# Side-chain swaps in a minibinder against a bacterial TIR domain

The target is a TIR domain-containing protein from Pseudomonadota, and the sequence shown may be just one domain of it. The site is a mostly helical surface near its N-terminus, where charged side chains surround a small hydrophobic patch. A 65-residue minibinder faces it with its second and third helices.

Target sequence: MGLVTTAQARSAAVDERIQKGLGVESILRESALFSRLSYDVFLSHSKMDSSLVLGAKRILELKGYTVYVDWVDDPQLDRNKVNRQTAEKLRTRMRSCQLMFYLHTSNASLSKWCPWELGYFDGYTYPNPRVFVFPLLAPGETSFQGQEYLKLYPIIDIDDVDKARIDQRDVWSYDPETSYRSMATILKEAR

Starting binder sequence: MKRFLRMAIKVLKEIAKKGNKEEFDEQFDIFEKFVVEYEKDFPDDKEFQKLQLEFYKLYQRVMKQ

In silico complex, binder last:
Amino acid sequence: MGLVTTAQARSAAVDERIQKGLGVESILRESALFSRLSYDVFLSHSKMDSSLVLGAKRILELKGYTVYVDWVDDPQLDRNKVNRQTAEKLRTRMRSCQLMFYLHTSNASLSKWCPWELGYFDGYTYPNPRVFVFPLLAPGETSFQGQEYLKLYPIIDIDDVDKARIDQRDVWSYDPETSYRSMATILKEAR
Amino acid sequence: MKRFLRMAIKVLKEIAKKGNKEEFDEQFDIFEKFVVEYEKDFPDDKEFQKLQLEFYKLYQRVMKQ
Repeated sequence: MGLVTTAQARSAAVDERIQKGLGVESILRESALFSRLSYDVFLSHSKMDSSLVLGAKRILELKGYTVYVDWVDDPQLDRNKVNRQTAEKLRTRMRSCQLMFYLHTSNASLSKWCPWELGYFDGYTYPNPRVFVFPLLAPGETSFQGQEYLKLYPIIDIDDVDKARIDQRDVWSYDPETSYRSMATILKEAR
Repeated sequence: MKRFLRMAIKVLKEIAKKGNKEEFDEQFDIFEKFVVEYEKDFPDDKEFQKLQLEFYKLYQRVMKQ
């Protein structure tokens, strides 16, 4: 059990790039197409390297989660503008997801939509918020060092990140007050 | 951009001979940033894609030993 590192995410992204024979950006654009009736995870992220986003997505998929990636170059959304049409589409997409994982690195800046997405999903799932921080540790980091309001949410911890097997029980939620909870249990309760 | 990528592969192979996986991963990350930026501008360059596959397979081979 342990926090995922940027090297682990990069390794997962490389594996998918080789498997699919596509560029990292092309894979992420395909993932941004909303093609399912529902998803397990809405993967929201701060602005960061596309390889890290792809790697995090791949790690979750290998554990048996269906993942919608909130990608800034989504052709179905005009995410560079703050407007009602974009907000309505984002609400619809978030409501089709059971969990929100906010992907975070210490070097990433917040997107314009991040605080709004967190607040919407938190309120939508109240009184049992299903919002989690998914930290990627950079070289030399040993713990998550997030902004104050991100400390309101549990963090994601994953067993056996490097193993290619399907087991949703490898993904955990950690909170200092309540300790570890199985994400597989949380997902079953939400359905 | 093909000349750059051949140089990058050569440099990464030299680092791999030293056995230091952390140094290899760090240098790979630096070179990959240029590869990703090129892919954004030229997604259909098949000749580049073949060399790029060699670049990614080298990473996989070294890091999964």

All structures and effects described here come from computation, not from experiment. Each variant is made from, and compared with, the best design so far, called the parent sequence. Swapped positions always belong to the binder.

## The contact faces of helices 2 and 3

Q: What does swapping K to Y at position 33 do?

A: It is predicted to weaken binding greatly. The binder's K33, in helix 2, forms a salt bridge with target D49, while the tyrosine variant cannot be placed reliably on the target. Losing the positive charge may matter, especially as the binder's acidic D29 also lies near D49.

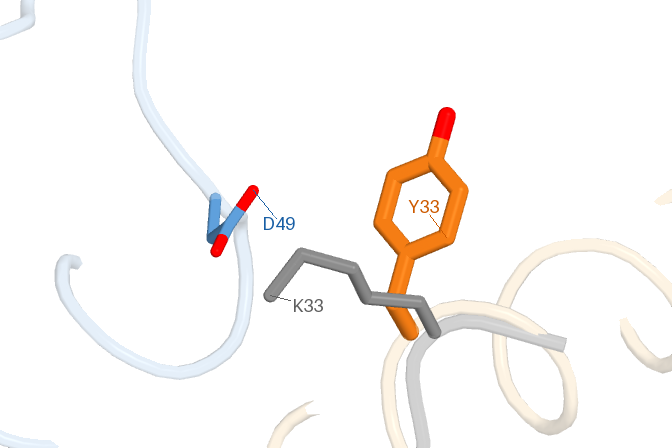
K to Y at position 33, overlaid on the parent's pose near target D49, with the old side chain gray, the new one orange and target residues blue. Only one of the repeated predictions is pictured each time, with dashes for its possible hydrogen bonds; only those that persist from model to model count as bonds in the text.

Q: How does K to W at position 57 fare?

A: The result is a large predicted loss. In helix 3, the binder's K57 rests against target I18, presumably through the hydrocarbon part of its side chain. With tryptophan, the model finds no dependable binding arrangement. A broad, rigid ring may not fit where a flexible chain does.

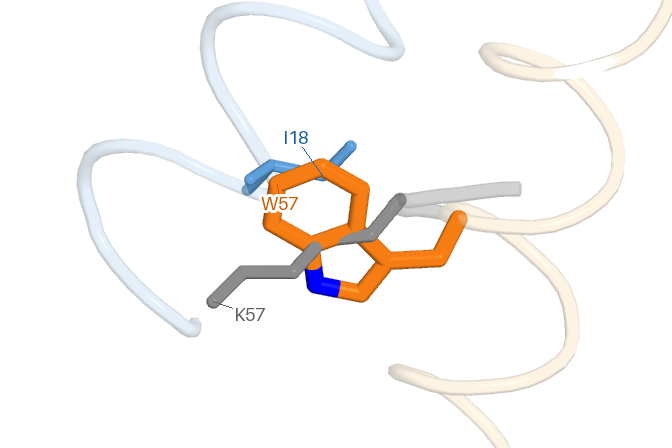
K to W at position 57, beside target I18.

Q: What follows from F to L at position 28?

A: This variant is far less likely to bind, by the model. The binder's F28, in helix 2, lies against target R10 and V14, and with leucine the placement becomes uncertain. Both side chains are hydrophobic, which suggests that the ring's size and flat shape matter too.

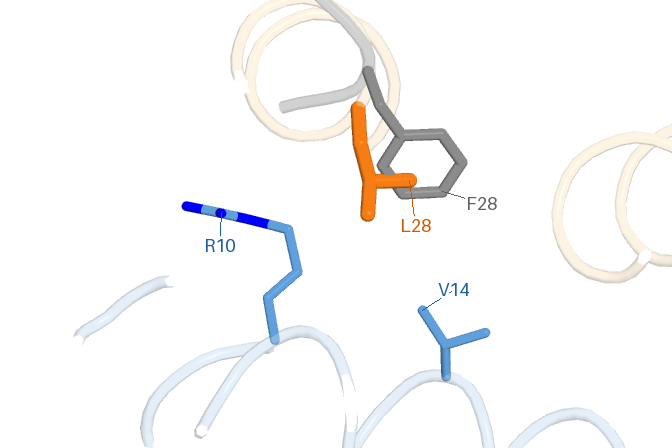
F to L at position 28, overlaid on the parent's pose with target R10 and V14.

Q: What is the effect of E to R at position 32?

A: It is predicted to destabilize the complex severely. The binder's E32, in helix 2, hydrogen-bonds to target S51, whereas the arginine variant has no trustworthy pose. The swap reverses a charge near target R10 and R17, so repulsion is a plausible cause.

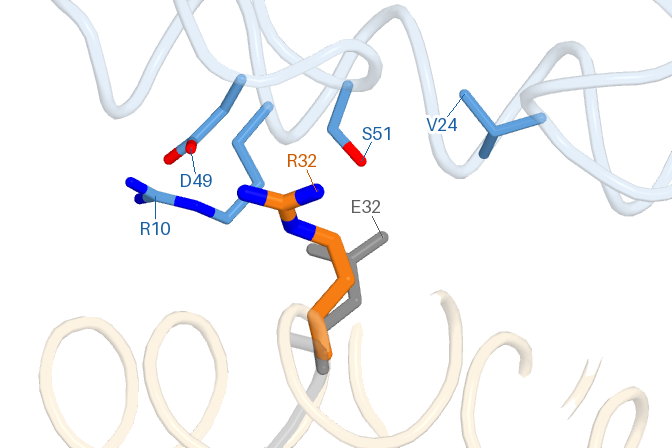
E to R at position 32, overlaid on the parent's pose among target R10, V24, D49 and S51.

Q: What about V to I at position 36?

A: This swap is predicted to strengthen binding. In helix 2, the binder's V36 touches target E25, while I36 contacts target V24 instead. The extra carbon seems to let it reach a hydrophobic partner that suits it better. The variant becomes the parent sequence.

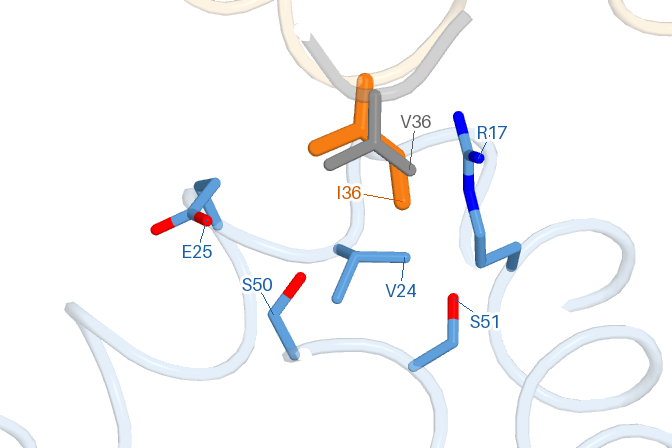
V to I at position 36, with target R17, V24, E25, S50 and S51.

Q: How does the complex respond to Q to R at position 60?

A: Predicted binding falls steeply. The binder's Q60, in helix 3, hydrogen-bonds to target D15 and leans on target I18. Arginine keeps the I18 contact but loses the hydrogen bond, and no salt bridge replaces it despite the opposite charges. Glutamine's shorter reach probably matches the spacing better.

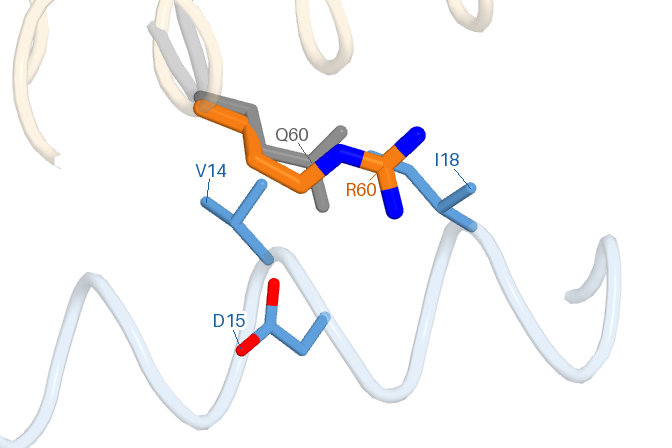
Q to R at position 60, near target V14, D15 and I18.

## Around target R10, V14 and R17

Q: What happens with K to N at position 40 together with Y to L at position 56?

A: The pair gives a predicted gain. In helix 2, the binder's K40 lies against target E25, while N40 only grazes target S26. In helix 3, L56 keeps the tyrosine's contacts with target V14, R17 and I18 but gives up its hydrogen bond to R17.

Elsewhere, the binder's E32 gains salt bridges to target R10 and R17, and its E39 loses a bridge to R17 while picking up contact with target G23. This rearrangement may help, but neither swap can be credited alone. Both join I36 in the parent sequence.

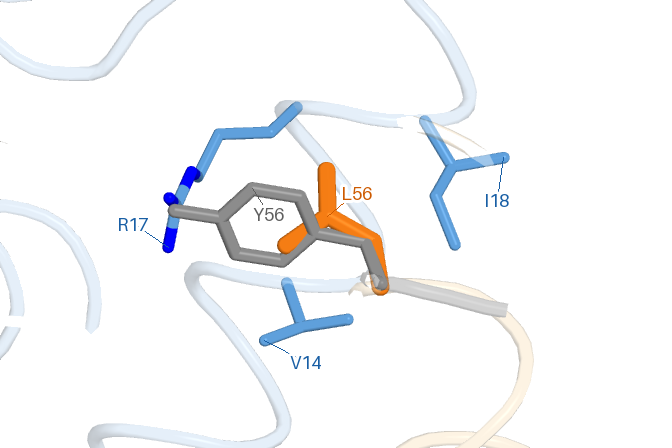
Y to L at position 56, against target V14, R17 and I18.

Q: What comes of pairing E to A at position 32 with E to R at position 39?

A: The variant is much less likely to bind, by the model. In the parent, E32 bridges to target R10 and R17 and hydrogen-bonds to target S51. Further along helix 2, E39 touches target G23 and hydrogen-bonds to the backbone of target V24 and E25. The variant has no convincing pose. Removing both acids and adding a positive charge near the target's arginines probably hurts, though each swap's share is unknown.

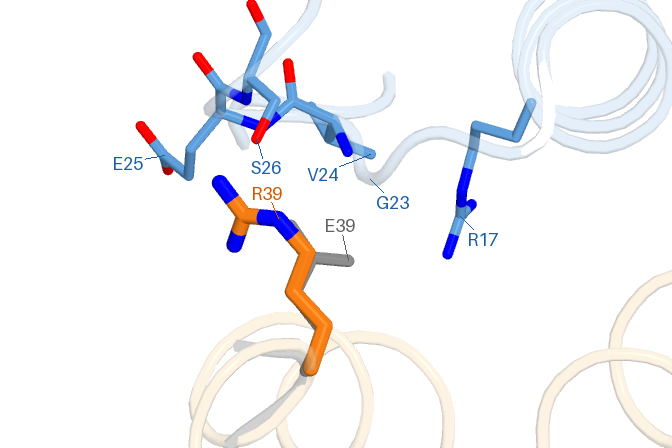
E to R at position 39, overlaid on the parent's pose with target R17, G23, V24, E25 and S26.

Q: And E to Y at position 32 combined with L to V at position 56?

A: The predicted loss is large, and the binder's position becomes uncertain. Tyrosine cannot reproduce the salt bridges from E32 to target R10 and R17. Valine is shorter than leucine and may fail to cover target V14, R17 and I18. Either change, or both, could be responsible.

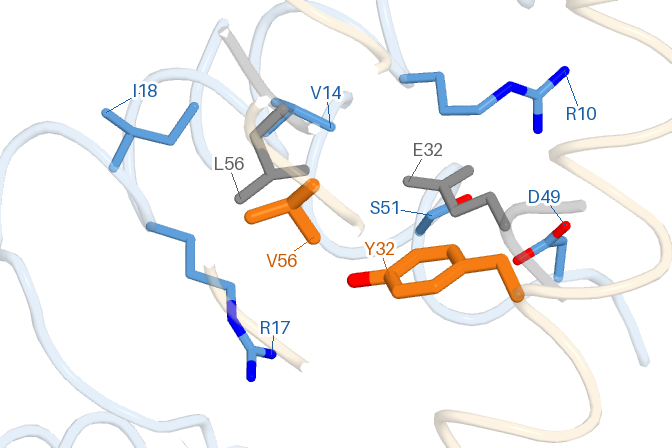
E to Y at position 32 and L to V at position 56, with target R10, V14, R17, I18, D49 and S51.

Q: What does L to F at position 56 do by itself?

A: It is predicted to weaken binding sharply. The binder's F56 still meets target V14, R17 and I18, and its I36 gains contact with target E25, but its E32 loses the salt bridge to R17. The ring may disturb the fit around that arginine. Bulk alone is an incomplete explanation, since earlier parents accommodate tyrosine here, which can also hydrogen-bond to R17.

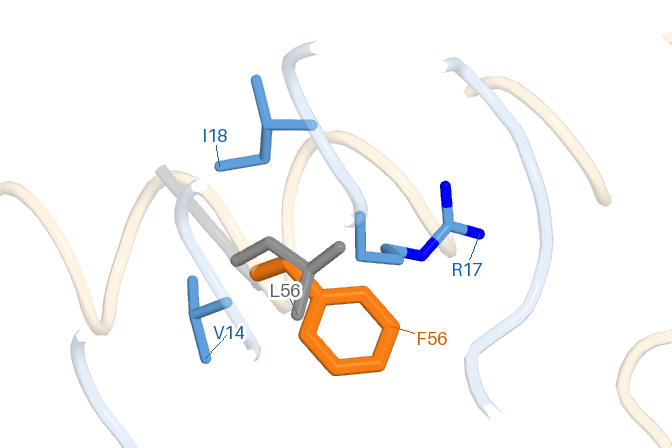
L to F at position 56, against target V14, R17 and I18.

Q: How do D to Q at position 25 and F to E at position 28 fare together?

A: They are predicted to destabilize the complex greatly. The binder's D25, in helix 2, touches target A7 and forms a salt bridge with target R10, while F28 covers R10 and V14. No reliable pose remains after the swaps. One removes a charge partner for R10 and the other puts an acid beside hydrophobic V14, so both are plausible causes.

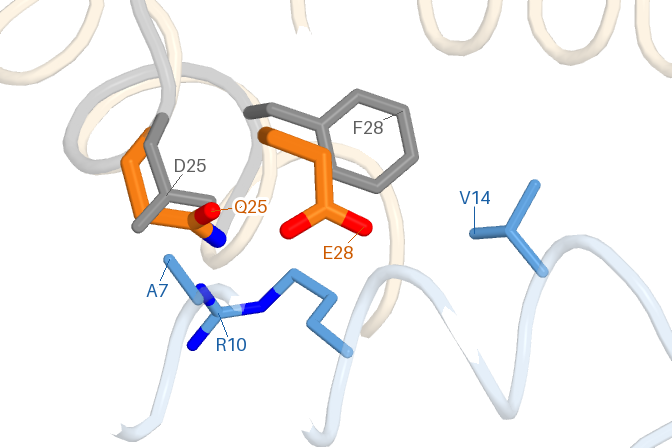
D to Q at position 25 and F to E at position 28, overlaid on the parent's pose with target A7, R10 and V14.

Q: What results from E to D at position 32?

A: The variant is more likely to bind, by the model. The shorter D32 keeps the salt bridge to target R17 but gives up the glutamate's contacts with target R10 and S51. The binder's E39 regains its bridge to R17 while losing its hydrogen bond to the backbone of target E25, and N40 now rests against E25. The shorter acid may let D32 and E39 share R17 more comfortably. This swap is carried into the parent sequence.

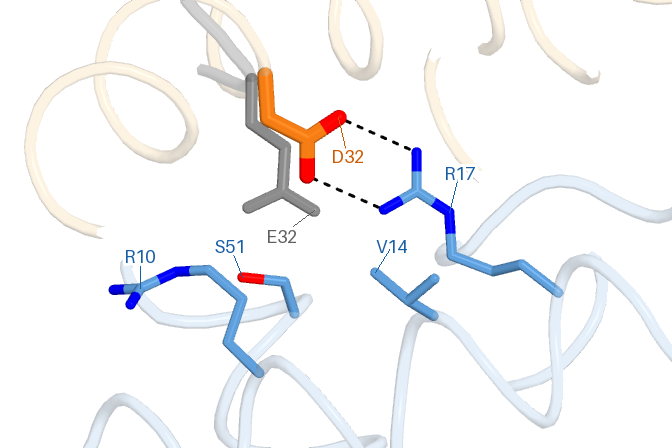
E to D at position 32, with target R10, V14, R17 and S51.

Q: What is the outcome of F to Q at position 28?

A: It brings a large predicted loss. Where phenylalanine covers target R10 and V14, glutamine makes no lasting contact. The binder's E22 also loses touch with target P139, and its D25 with target A7, suggesting that the ring helps seat this whole stretch of helix 2.

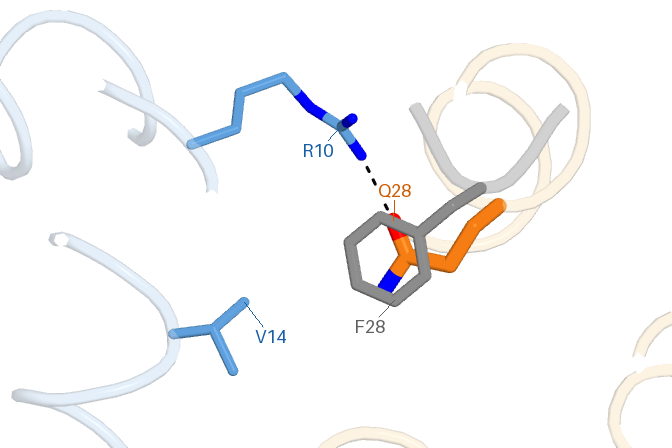
F to Q at position 28, near target R10 and V14.

Q: What happens when F to Y at position 28 accompanies L to F at position 56?

A: Binding is predicted to weaken considerably. The binder's Y28 only brushes target R10 and V14, while F56 retains the leucine's contacts with V14, R17 and I18. Contacts from binder N40 to target E25 and from binder K57 to target I18 disappear. Because F56 alone gives a large predicted loss in the previous parent, the tyrosine's hydroxyl cannot be singled out.

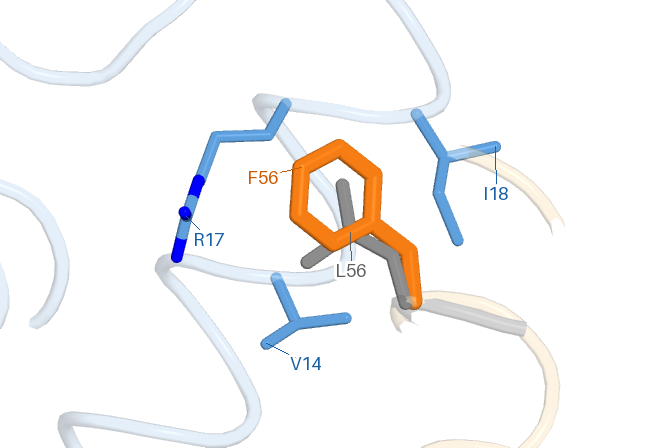
L to F at position 56 in the double variant, with target V14, R17 and I18.

## Helix 1

Q: What does I to V at position 15 do?

A: Predicted binding is essentially unchanged. Neither side chain at this binder position makes a steady contact with the target, so removing one carbon probably goes unnoticed at the interface. The parent sequence keeps its isoleucine.

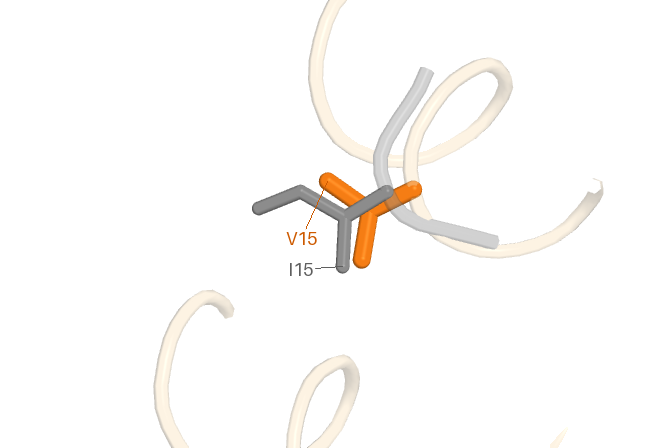
I to V at position 15, with no target residue close enough to be drawn.

## What this target asks of a binder

The best design carries E to D at position 32, V to I at position 36, K to N at position 40 and Y to L at position 56. It has a confidently modelled interface and is far more likely to bind than the starting design, by the model.

Final binder sequence: MKRFLRMAIKVLKEIAKKGNKEEFDEQFDIFDKFVIEYENDFPDDKEFQKLQLEFLKLYQRVMKQ

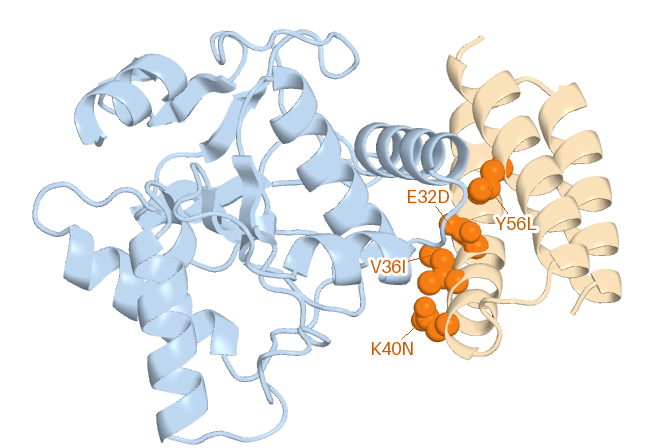
The whole final complex, with the target pale blue, the binder pale orange and the side chains that differ from the start as orange spheres.

The predictions favor close hydrophobic coverage of target V14, I18 and V24. On the binder, that means phenylalanine at 28, leucine at 56 and isoleucine at 36, supported by L53, K57 and Y59.

They also favor acids facing the target's arginines: binder D25 and D29 for R10, and binder D32 and E39 for R17. Target D15 is met by a hydrogen bond from binder Q60 and a salt bridge from binder K64. The binder's N40 hydrogen-bonds to target E25 in the final model, though its benefit is never tested alone.

The predictions argue against replacing the binder's F28, even with leucine, and against losing the acid at position 32. They also disfavor tyrosine at 33, phenylalanine at 56, tryptophan at 57 and arginine at 60. In these models, small adjustments to side-chain length serve better than added bulk or reversed charge.